The target was a transcriptional regulator from Lachnospiraceae containing an XRE-family helix-turn-helix domain.

Target sequence: MEYEGWKVGQEIRKLRNQKNMTIEELSFKLGMSTSHINQLELGSRKMSIDLLYKIMGELEADANTVLAIPVKSEKRKGISIDAELEGIPSEKKMYLMGIFSQMIQTFPGELC

Starting antibody Fv, numbered sequentially along each chain: VH: EVQLQQPGPVLVKPGASVRMSCKASGYTFTDHGINWVKQSHGKSLEWIGIILPKNILIKYNQKFKGKATLTVDTSSSTAYMELNSLTSEDSAVYYCTRALFTDDSYGGLAYWGQGTSVTVSS VL: DVVLTQTPLSLPVNIGDQASISCKSTKSLLFDEDIADLDWYLQKPGQSPQLLIYLASNRYSGVPDRFSGSGSGTDFTLKISRVEAEDLGVYYCFQDDGGKTFGSGTKLEIK

In silico complex, binder last:
């Protein structure tokens, strides 16, 4: 997956508008020039990791949202342990969590 | 059309204060910041500060902290600058100015008032 | 503090001459890209400054194509391919990197 400046820029603009912020207000709060933020929203600039953290804080959004990274729930349906455990009685849940803990402790980090 | 209207020349005494206006029209006042710029006779331009009317966010050039005070009245779409403790070094033309940007462009400080000439007489 | 130094301070020309004005910054005006955040303004006698060039090389709406901007980093140039009488006045560069500063000014005047 590669950085797509036009998608990231569109998402930042969308999030800013949802907060009813002008581009100058966002620039002021981020400590960046207005031209920098304008170019970021137009997709002609990449953001640094430090700027990403600031944007996440000011726009109250997670990294996947700001970076326009789709998190496909279908690909994770069979992998989400929490989702699979929601309908399970507490006794079975505790039993399964005990097994997972055992597996973690006995499975050294060659794969991690 | 975007316009920034400033009052004409003022003559003030040393030690006094002056407050000048910048009345905006032709756009939504709260969508854009108002910058202030000083031009002393025979000298270059100096940025004084910016006020963002929506949230009253203000940034000053460090040189003008304590000298200039920026305010706005959103009901009249007017920005104000007050200069205190005037000296002959405060004699200058003072401009208000607004940047141009849209969703598709950025164009620098495209809109300027005509300037207010302040003369501090000894 | 970013300082913009312009040369020359006075540039006498004849109508039709090419003119070149330099602006040097004490700090690189580039961030992560090759785009430099430097503007050029013209102040004609008795008038407010007017925007000519933004982001180093882009002409503002209505600015004749005889005006061109170039440069990056710390060194920037404004060129006028053929000076006309309406081009006379004082030219300022301007930067907006953490604080807004104007250059020292270059007066374009008739020889």
């Amino acid at each position: 997956m590669e950085y797509e400046g036009w998608k990231v820029g569109q998402e930042i603009r969308k999030l800013r508008n949802q907060k009813n912020m002008t581009i100058e207000e966002l620039s002021f709060k981020l400590g960046m020039s207005t031209s920098h933020i304008n170019q970021l929203e137009l997709g002609s600039r990449k953001m640094s990791i430090d700027l990403l953290y600031k944007i996440m804080g000011e726009l109250e959004a997670d990294a996947n949202t700001v970076l326009a990274i789709p998190v496909k729930s279908e690909k994770r349906k069979g992998i989400s342990i929490d989702a699979e455990l929601e309908g399970i009685p507490s006794e079975k849940k505790m039993y399964l969590m005990g097994i997972f803990s055992q597996m973690i402790q006995t499975f050294p980090g060659e794969l991690c | 059309e975007v316009q920034l209207q400033q009052p004409g020349p003022v003559l003030v005494k040393p030690g006094a204060s002056v407050r000048m206006s910048c009345k905006a029209s032709g756009y939504t006042f709260t969508d854009h910041g108002i910058n202030w710029v000083k031009q002393s006779h025979g000298k270059s331009l100096e940025w004084i500060g910016i006020i963002l009317p929506k949230n009253i966010l203000i940034k000053y050039n460090q040189k003008f902290k304590g000298k200039a005070t920026l305010t706005v009245d959103t009901s009249s779409s007017t920005a104000y600058m007050e200069l205190n403790s005037l000296t002959s070094e405060d004699s200058a033309v003072y401009y208000c100015t607004r940047a141009l940007f849209t969703d598709d462009s950025y164009g620098g400080l495209a809109y300027w008032g005509q300037g207010t000439s302040v003369t501090v007489s000894s | 503090d970013v300082v913009l130094t312009q040369t020359p301070l006075s540039l006498p020309v004849n109508i039709g001459d090419q003119a070149s004005i330099s602006c040097k910054s004490t700090k690189s005006l580039l961030f992560d890209e090759d785009i430099a955040d430097l503007d050029w303004y013209l102040q004609k006698p008795g008038q407010s400054p007017q925007l000519l060039i933004y982001l180093a090389s882009n002409r503002y709406s209505g600015v004749p194509d005889r005006f061109s901007g170039s440069g990056s980093g710390t060194d920037f140039t404004l060129k006028i391919s053929r000076v006309e009488a309406e081009d006379l006045g004082v030219y300022y560069c301007f930067q907006d990197d953490g604080g807004k500063t104007f250059g020292s000014g270059t007066k374009l005047e008739i020889k």

All structures and binding effects described here were predicted by computation, and none was measured.

The first candidate swapped heavy-chain phenylalanine 101 to leucine and came out level with the starting design in the prediction. The ring had rested against target Ile23, Glu24 and Thr34, and leucine traded Glu24 for Asn38, so aromaticity seemed dispensable. The starting design remained the template, the design on which new swaps were made.

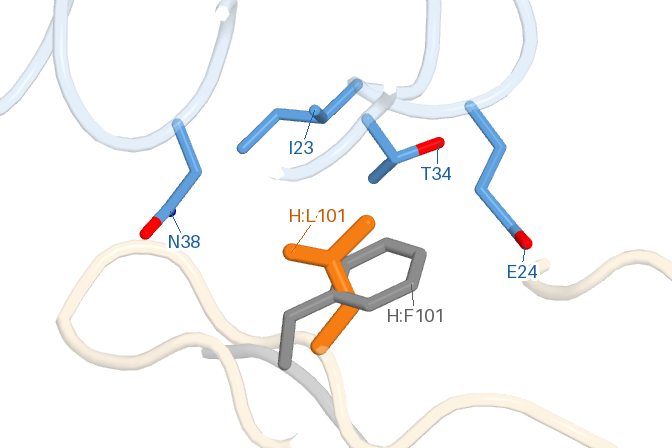
Heavy-chain phenylalanine 101 (gray) to leucine (orange), with target Ile23, Glu24, Thr34 and Asn38 in blue. Dashes in these pictures mark polar contacts in a single prediction; some don't hold up in repeat predictions, and the text doesn't count them.

Changing heavy-chain phenylalanine 101 to tryptophan was predicted to be harmless. The larger ring left target Thr34 to heavy-chain Tyr106, reached target Thr22 and hydrogen-bonded to Glu24. The rearrangement brought no net advantage and was not kept.

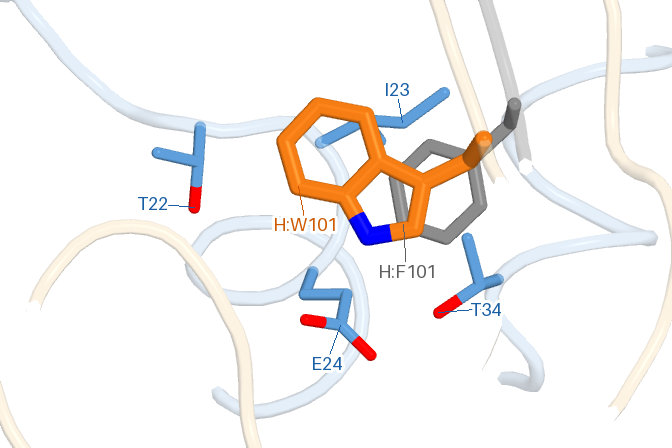
Heavy-chain phenylalanine 101 to tryptophan, with target Thr22, Ile23, Glu24 and Thr34.

Two heavy-chain swaps, histidine 32 to arginine and aspartate 103 to glutamate, left the prediction about where it was. Position 32 stayed at the fringe of the interface. Asp103 had lain against target Arg13 and made a backbone hydrogen bond to it, whereas glutamate only grazed it. The template was unchanged.

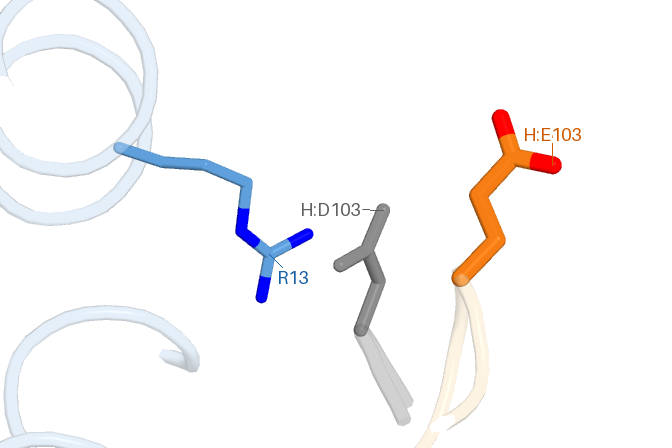
Heavy-chain aspartate 103 to glutamate, with target Arg13.

A candidate combining heavy-chain leucine 57 to aspartate with light-chain aspartate 37 to asparagine came out behind in the prediction. It could not be placed reliably on the target. Leucine had offered target Phe28 a nonpolar surface, and light-chain Asp37 had hydrogen-bonded to target Ser33 and Ser35. Adding charge beside the ring or removing it beside the serines could each have been costly.

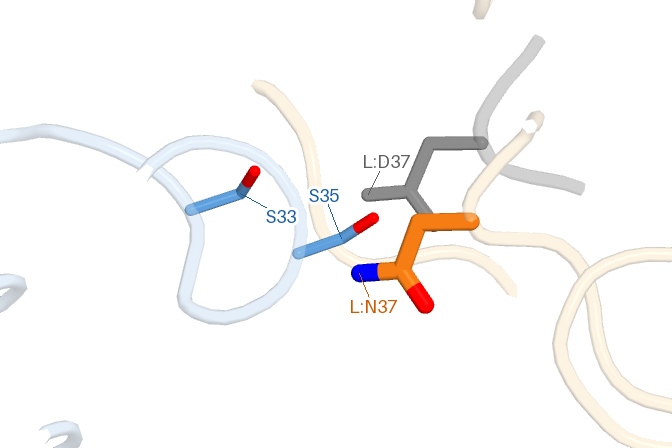
Light-chain aspartate 37 to asparagine, with target Ser33 and Ser35.

Heavy-chain leucine 57 to phenylalanine, together with heavy-chain phenylalanine 101 to aspartate, was predicted to be very harmful. The binding geometry became uncertain, leaving only the old contacts as clues. A carboxylate may have suited the surface around target Ile23 poorly, or the new ring may have crowded target Phe28.

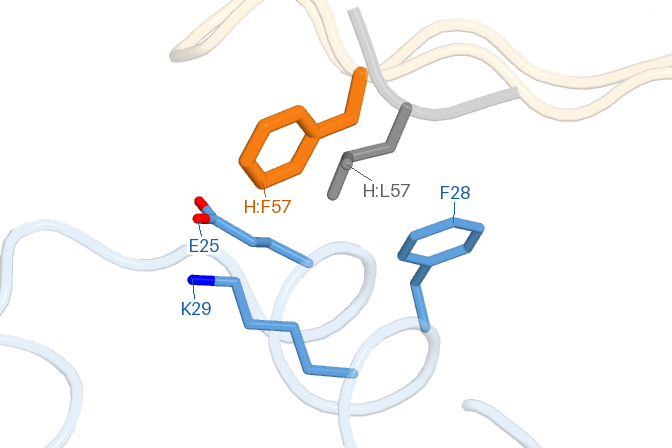
Heavy-chain leucine 57 to phenylalanine, with target Glu25, Phe28 and Lys29.

Pairing heavy-chain isoleucine 50 to valine with heavy-chain leucine 57 to phenylalanine put the candidate far behind in the prediction. No dependable complex emerged. Ile50 had only brushed target Glu24, so suspicion fell on the ring at 57, shared with the previous candidate, although that swap was never tested alone.

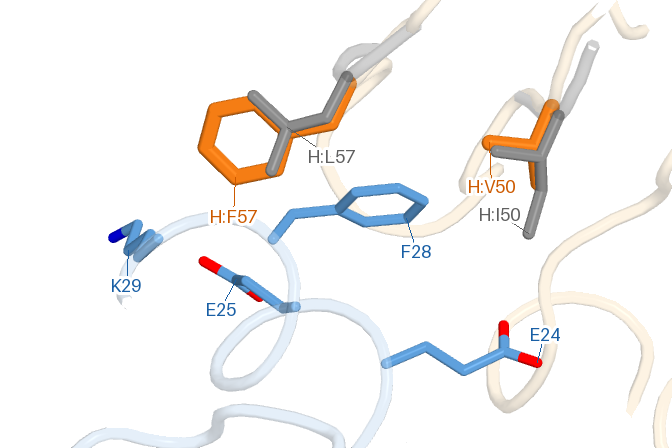
Heavy-chain leucine 57 to phenylalanine and isoleucine 50 to valine, with target Glu24, Glu25, Phe28 and Lys29.

The swap of heavy-chain tyrosine 106 to leucine was predicted to be harmful. Tyrosine had covered target Ser35, while leucine settled against Asn38 and Gln39, and light-chain Phe31 lost touch with target Arg45. The broad ring may have helped organize this side of the interface.

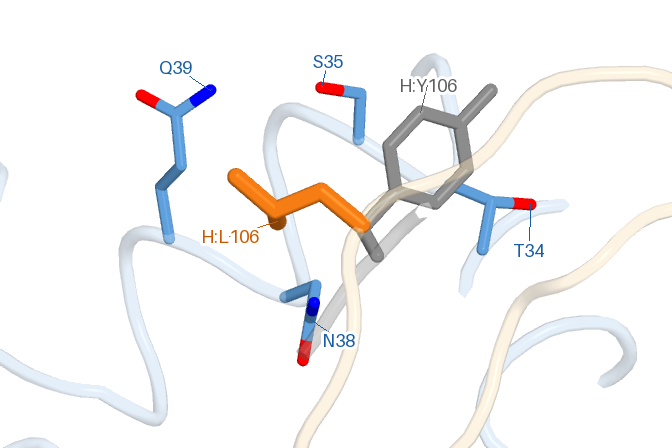
Heavy-chain tyrosine 106 to leucine, with target Thr34, Ser35, Asn38 and Gln39.

Shortening light-chain glutamate 33 to aspartate made little difference to the prediction. Glutamate had lacked a steady partner, whereas aspartate formed a salt bridge with target Arg45. Such a pair may barely repay the cost of shedding water, and the swap was not retained.

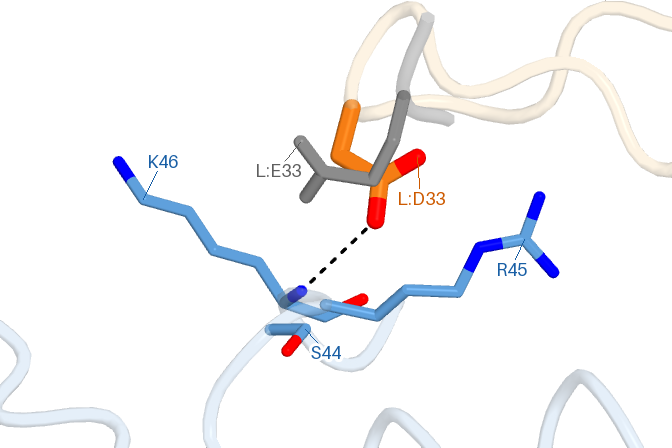
Light-chain glutamate 33 to aspartate, with target Ser44, Arg45 and Lys46.

With heavy-chain isoleucine 50 to threonine and light-chain aspartate 37 to tryptophan, the next candidate fell far behind in the prediction. Its placement was unresolved. Tryptophan probably could not fit where aspartate had bonded to target Ser33 and Ser35, though the more polar residue at heavy-chain 50 may also have contributed.

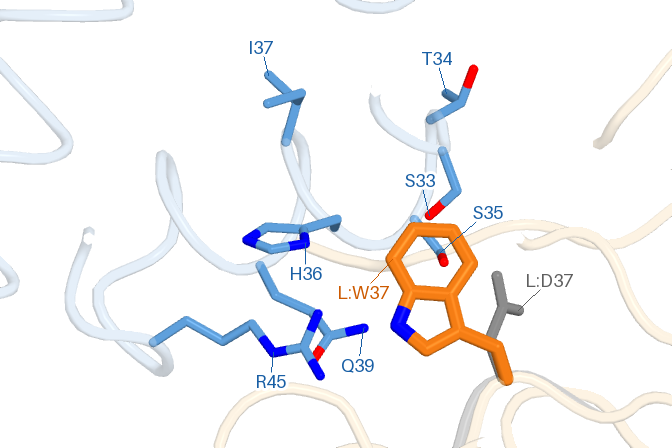
Light-chain aspartate 37 to tryptophan, overlaid on the template's pose, with target residues including Ser33, Ser35, His36 and Arg45.

Heavy-chain leucine 57 to isoleucine and light-chain leucine 55 to proline were jointly predicted to be harmful. No trustworthy binding arrangement was found. Light-chain Leu55 had scarcely reached target Ser35 and Gln39, but proline could have distorted its loop. Alternatively, isoleucine's different branching could have spoiled the fit against target Phe28.

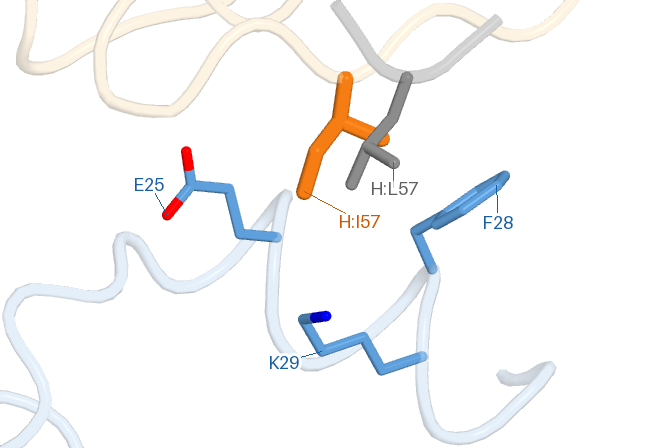
Heavy-chain leucine 57 to isoleucine, with target Glu25, Phe28 and Lys29.

A candidate carrying heavy-chain asparagine 55 to histidine and light-chain aspartate 37 to glutamate came out ahead in the prediction. Histidine preserved the hydrogen bond to target Glu25 and added packing and a backbone hydrogen bond there. Glutamate still bonded to target Ser33 and Ser35, and now also lay against Ser35 and bonded to its backbone. Heavy-chain Leu57 and Tyr106 picked up target Glu25 and Thr34, respectively, while heavy-chain Lys54 lost its bond to the backbone of target Asn20. Both swaps seemed to extend existing polar contacts, but their effects could not be separated. Both entered the template.

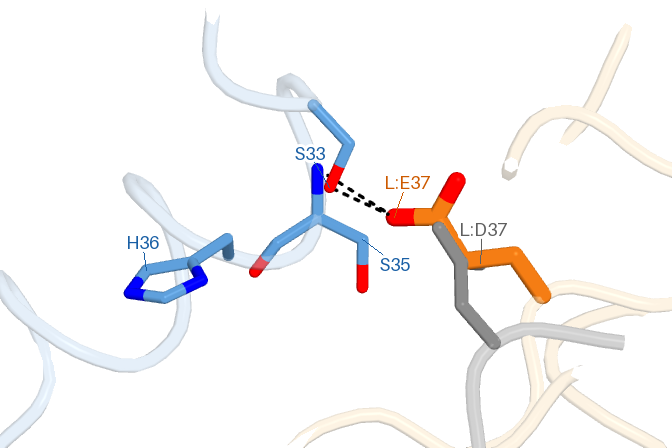
Light-chain aspartate 37 to glutamate, with target Ser33, Ser35 and His36.

On this template, light-chain leucine 55 to aspartate was predicted to be harmless. A marginal contact gave way to hydrogen bonds with target Ser35 and Gln39, but light-chain Glu37 lost a bond to that serine. Heavy-chain Tyr106 also shifted from target Thr34 to Gln39 and Leu42. Gains and losses may have cancelled, and leucine stayed.

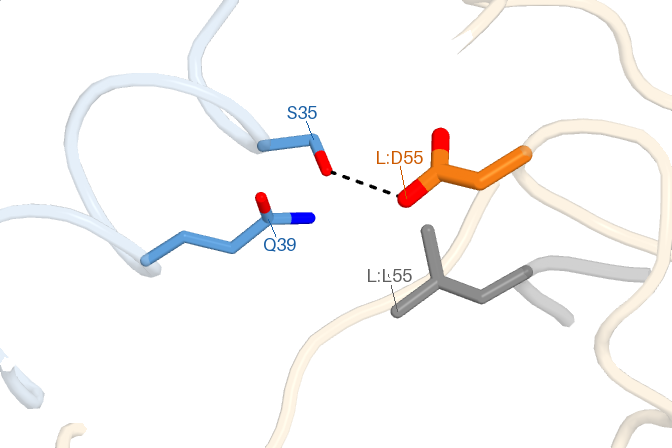
Light-chain leucine 55 to aspartate, with target Ser35 and Gln39.

Changing heavy-chain glycine 33 to arginine left the candidate far behind in the prediction. Glycine had made a backbone hydrogen bond to target Glu24, and with arginine no reliable complex was obtained. That close approach probably left no room for a long side chain, even one of complementary charge.

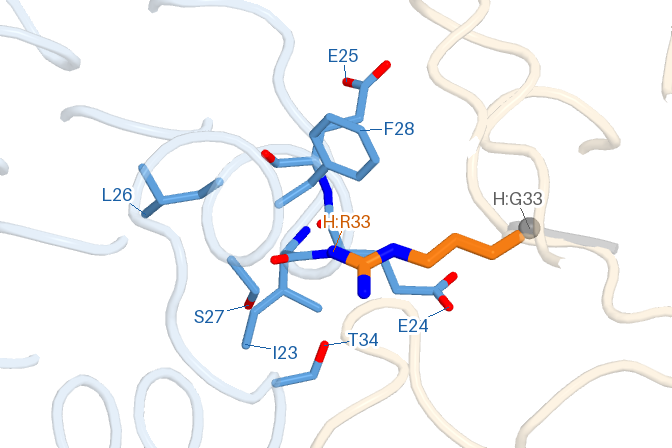
Heavy-chain glycine 33 to arginine, overlaid on the template's pose, with target Ile23 through Phe28 and Thr34.

The heavy-chain swaps aspartate 31 to asparagine and phenylalanine 101 to leucine were together predicted to be helpful. The contacts did not explain why. Position 31 still only skimmed target Thr22 and Glu24, position 101 kept target Ile23 but lost Glu24 and Thr34, and light-chain Glu37 gave up a bond to target Ser35. Removing a negative charge near target Glu24 may have helped, since the leucine swap alone had been neutral, albeit on an earlier template. Both swaps were carried forward.

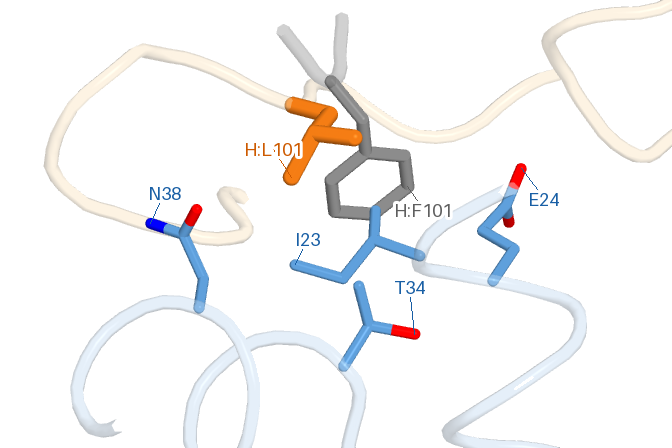
Heavy-chain phenylalanine 101 to leucine, with target Ile23, Glu24, Thr34 and Asn38.

Enlarging heavy-chain alanine 99 to leucine brought the candidate out ahead in the prediction. Alanine had hardly reached target Glu24, whereas leucine pressed against both Glu24 and Thr34. Heavy-chain Leu101 gained target Thr34 and Asn38, and heavy-chain Thr102 made a backbone hydrogen bond to that asparagine. The added bulk apparently filled a gap and seated the loop more closely. This candidate became the template.

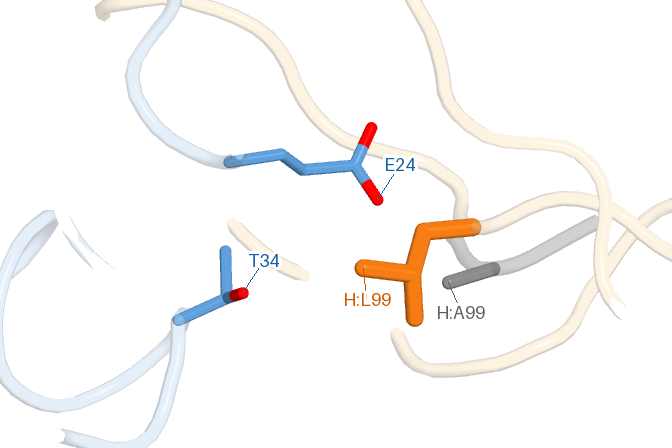
Heavy-chain alanine 99 to leucine, with target Glu24 and Thr34.

Trimming light-chain isoleucine 35 to valine was predicted to be neutral. Either side chain rested against target Gln39 and Arg45, suggesting that the extra carbon mattered little. The template kept isoleucine.

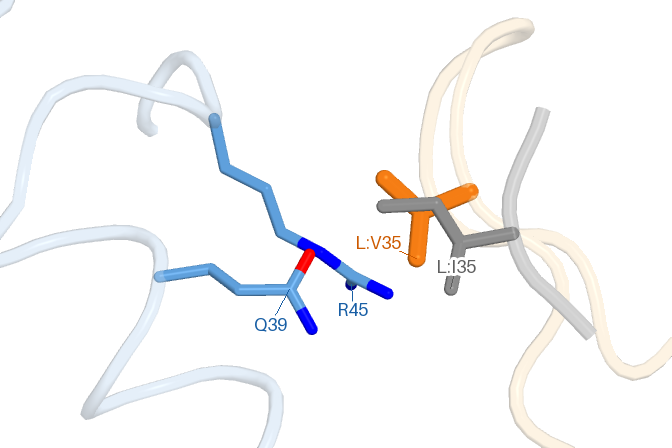
Light-chain isoleucine 35 to valine, with target Gln39 and Arg45.

The best design overall carried heavy-chain Asn31, His55, Leu99 and Leu101 with light-chain Glu37. It came out far ahead of the start in the prediction, with a confidently modelled interface.

Its sequence: VH: EVQLQQPGPVLVKPGASVRMSCKASGYTFTNHGINWVKQSHGKSLEWIGIILPKHILIKYNQKFKGKATLTVDTSSSTAYMELNSLTSEDSAVYYCTRLLLTDDSYGGLAYWGQGTSVTVSS VL: DVVLTQTPLSLPVNIGDQASISCKSTKSLLFDEDIAELDWYLQKPGQSPQLLIYLASNRYSGVPDRFSGSGSGTDFTLKISRVEAEDLGVYYCFQDDGGKTFGSGTKLEIK

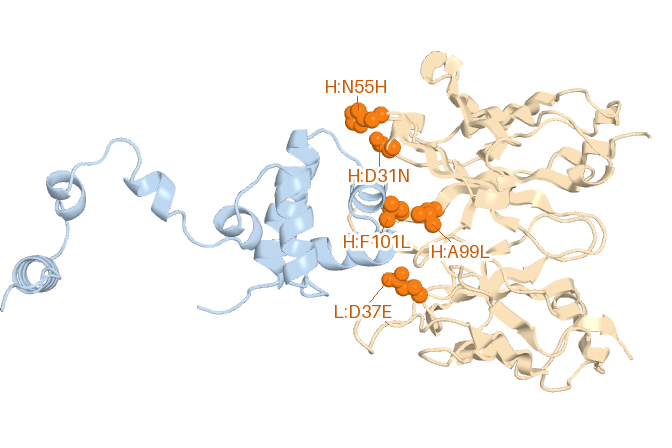
The final complex, with the target pale blue, the binder pale orange and side chains that differ from the start as orange spheres.

The predictions favored a binder that brought medium-sized nonpolar side chains, at heavy-chain 99 and 101, against target Ile23, Glu24, Thr34 and Asn38, although 101 also tolerated aromatic rings. They favored keeping heavy-chain Gly33 close to target Glu24, heavy-chain Leu57 against target Phe28 and heavy-chain Tyr106 over target Ser35. The preferred polar partners, introduced together, were heavy-chain His55 for target Glu25 and light-chain Glu37 for target Ser33, Ser35 and, in the final model, Arg45. Neutral heavy-chain Asn31 near target Glu24 was favored in combination with Leu101.

The predictions argued against arginine at heavy-chain 33 and leucine at heavy-chain 106. From paired swaps only, they also cautioned against replacing heavy-chain Leu57 or giving up the carboxylate at light-chain 37. New salt bridges or hydrogen bonds at the margins were not enough to improve predicted binding, whereas extending nonpolar packing from heavy-chain 99 was.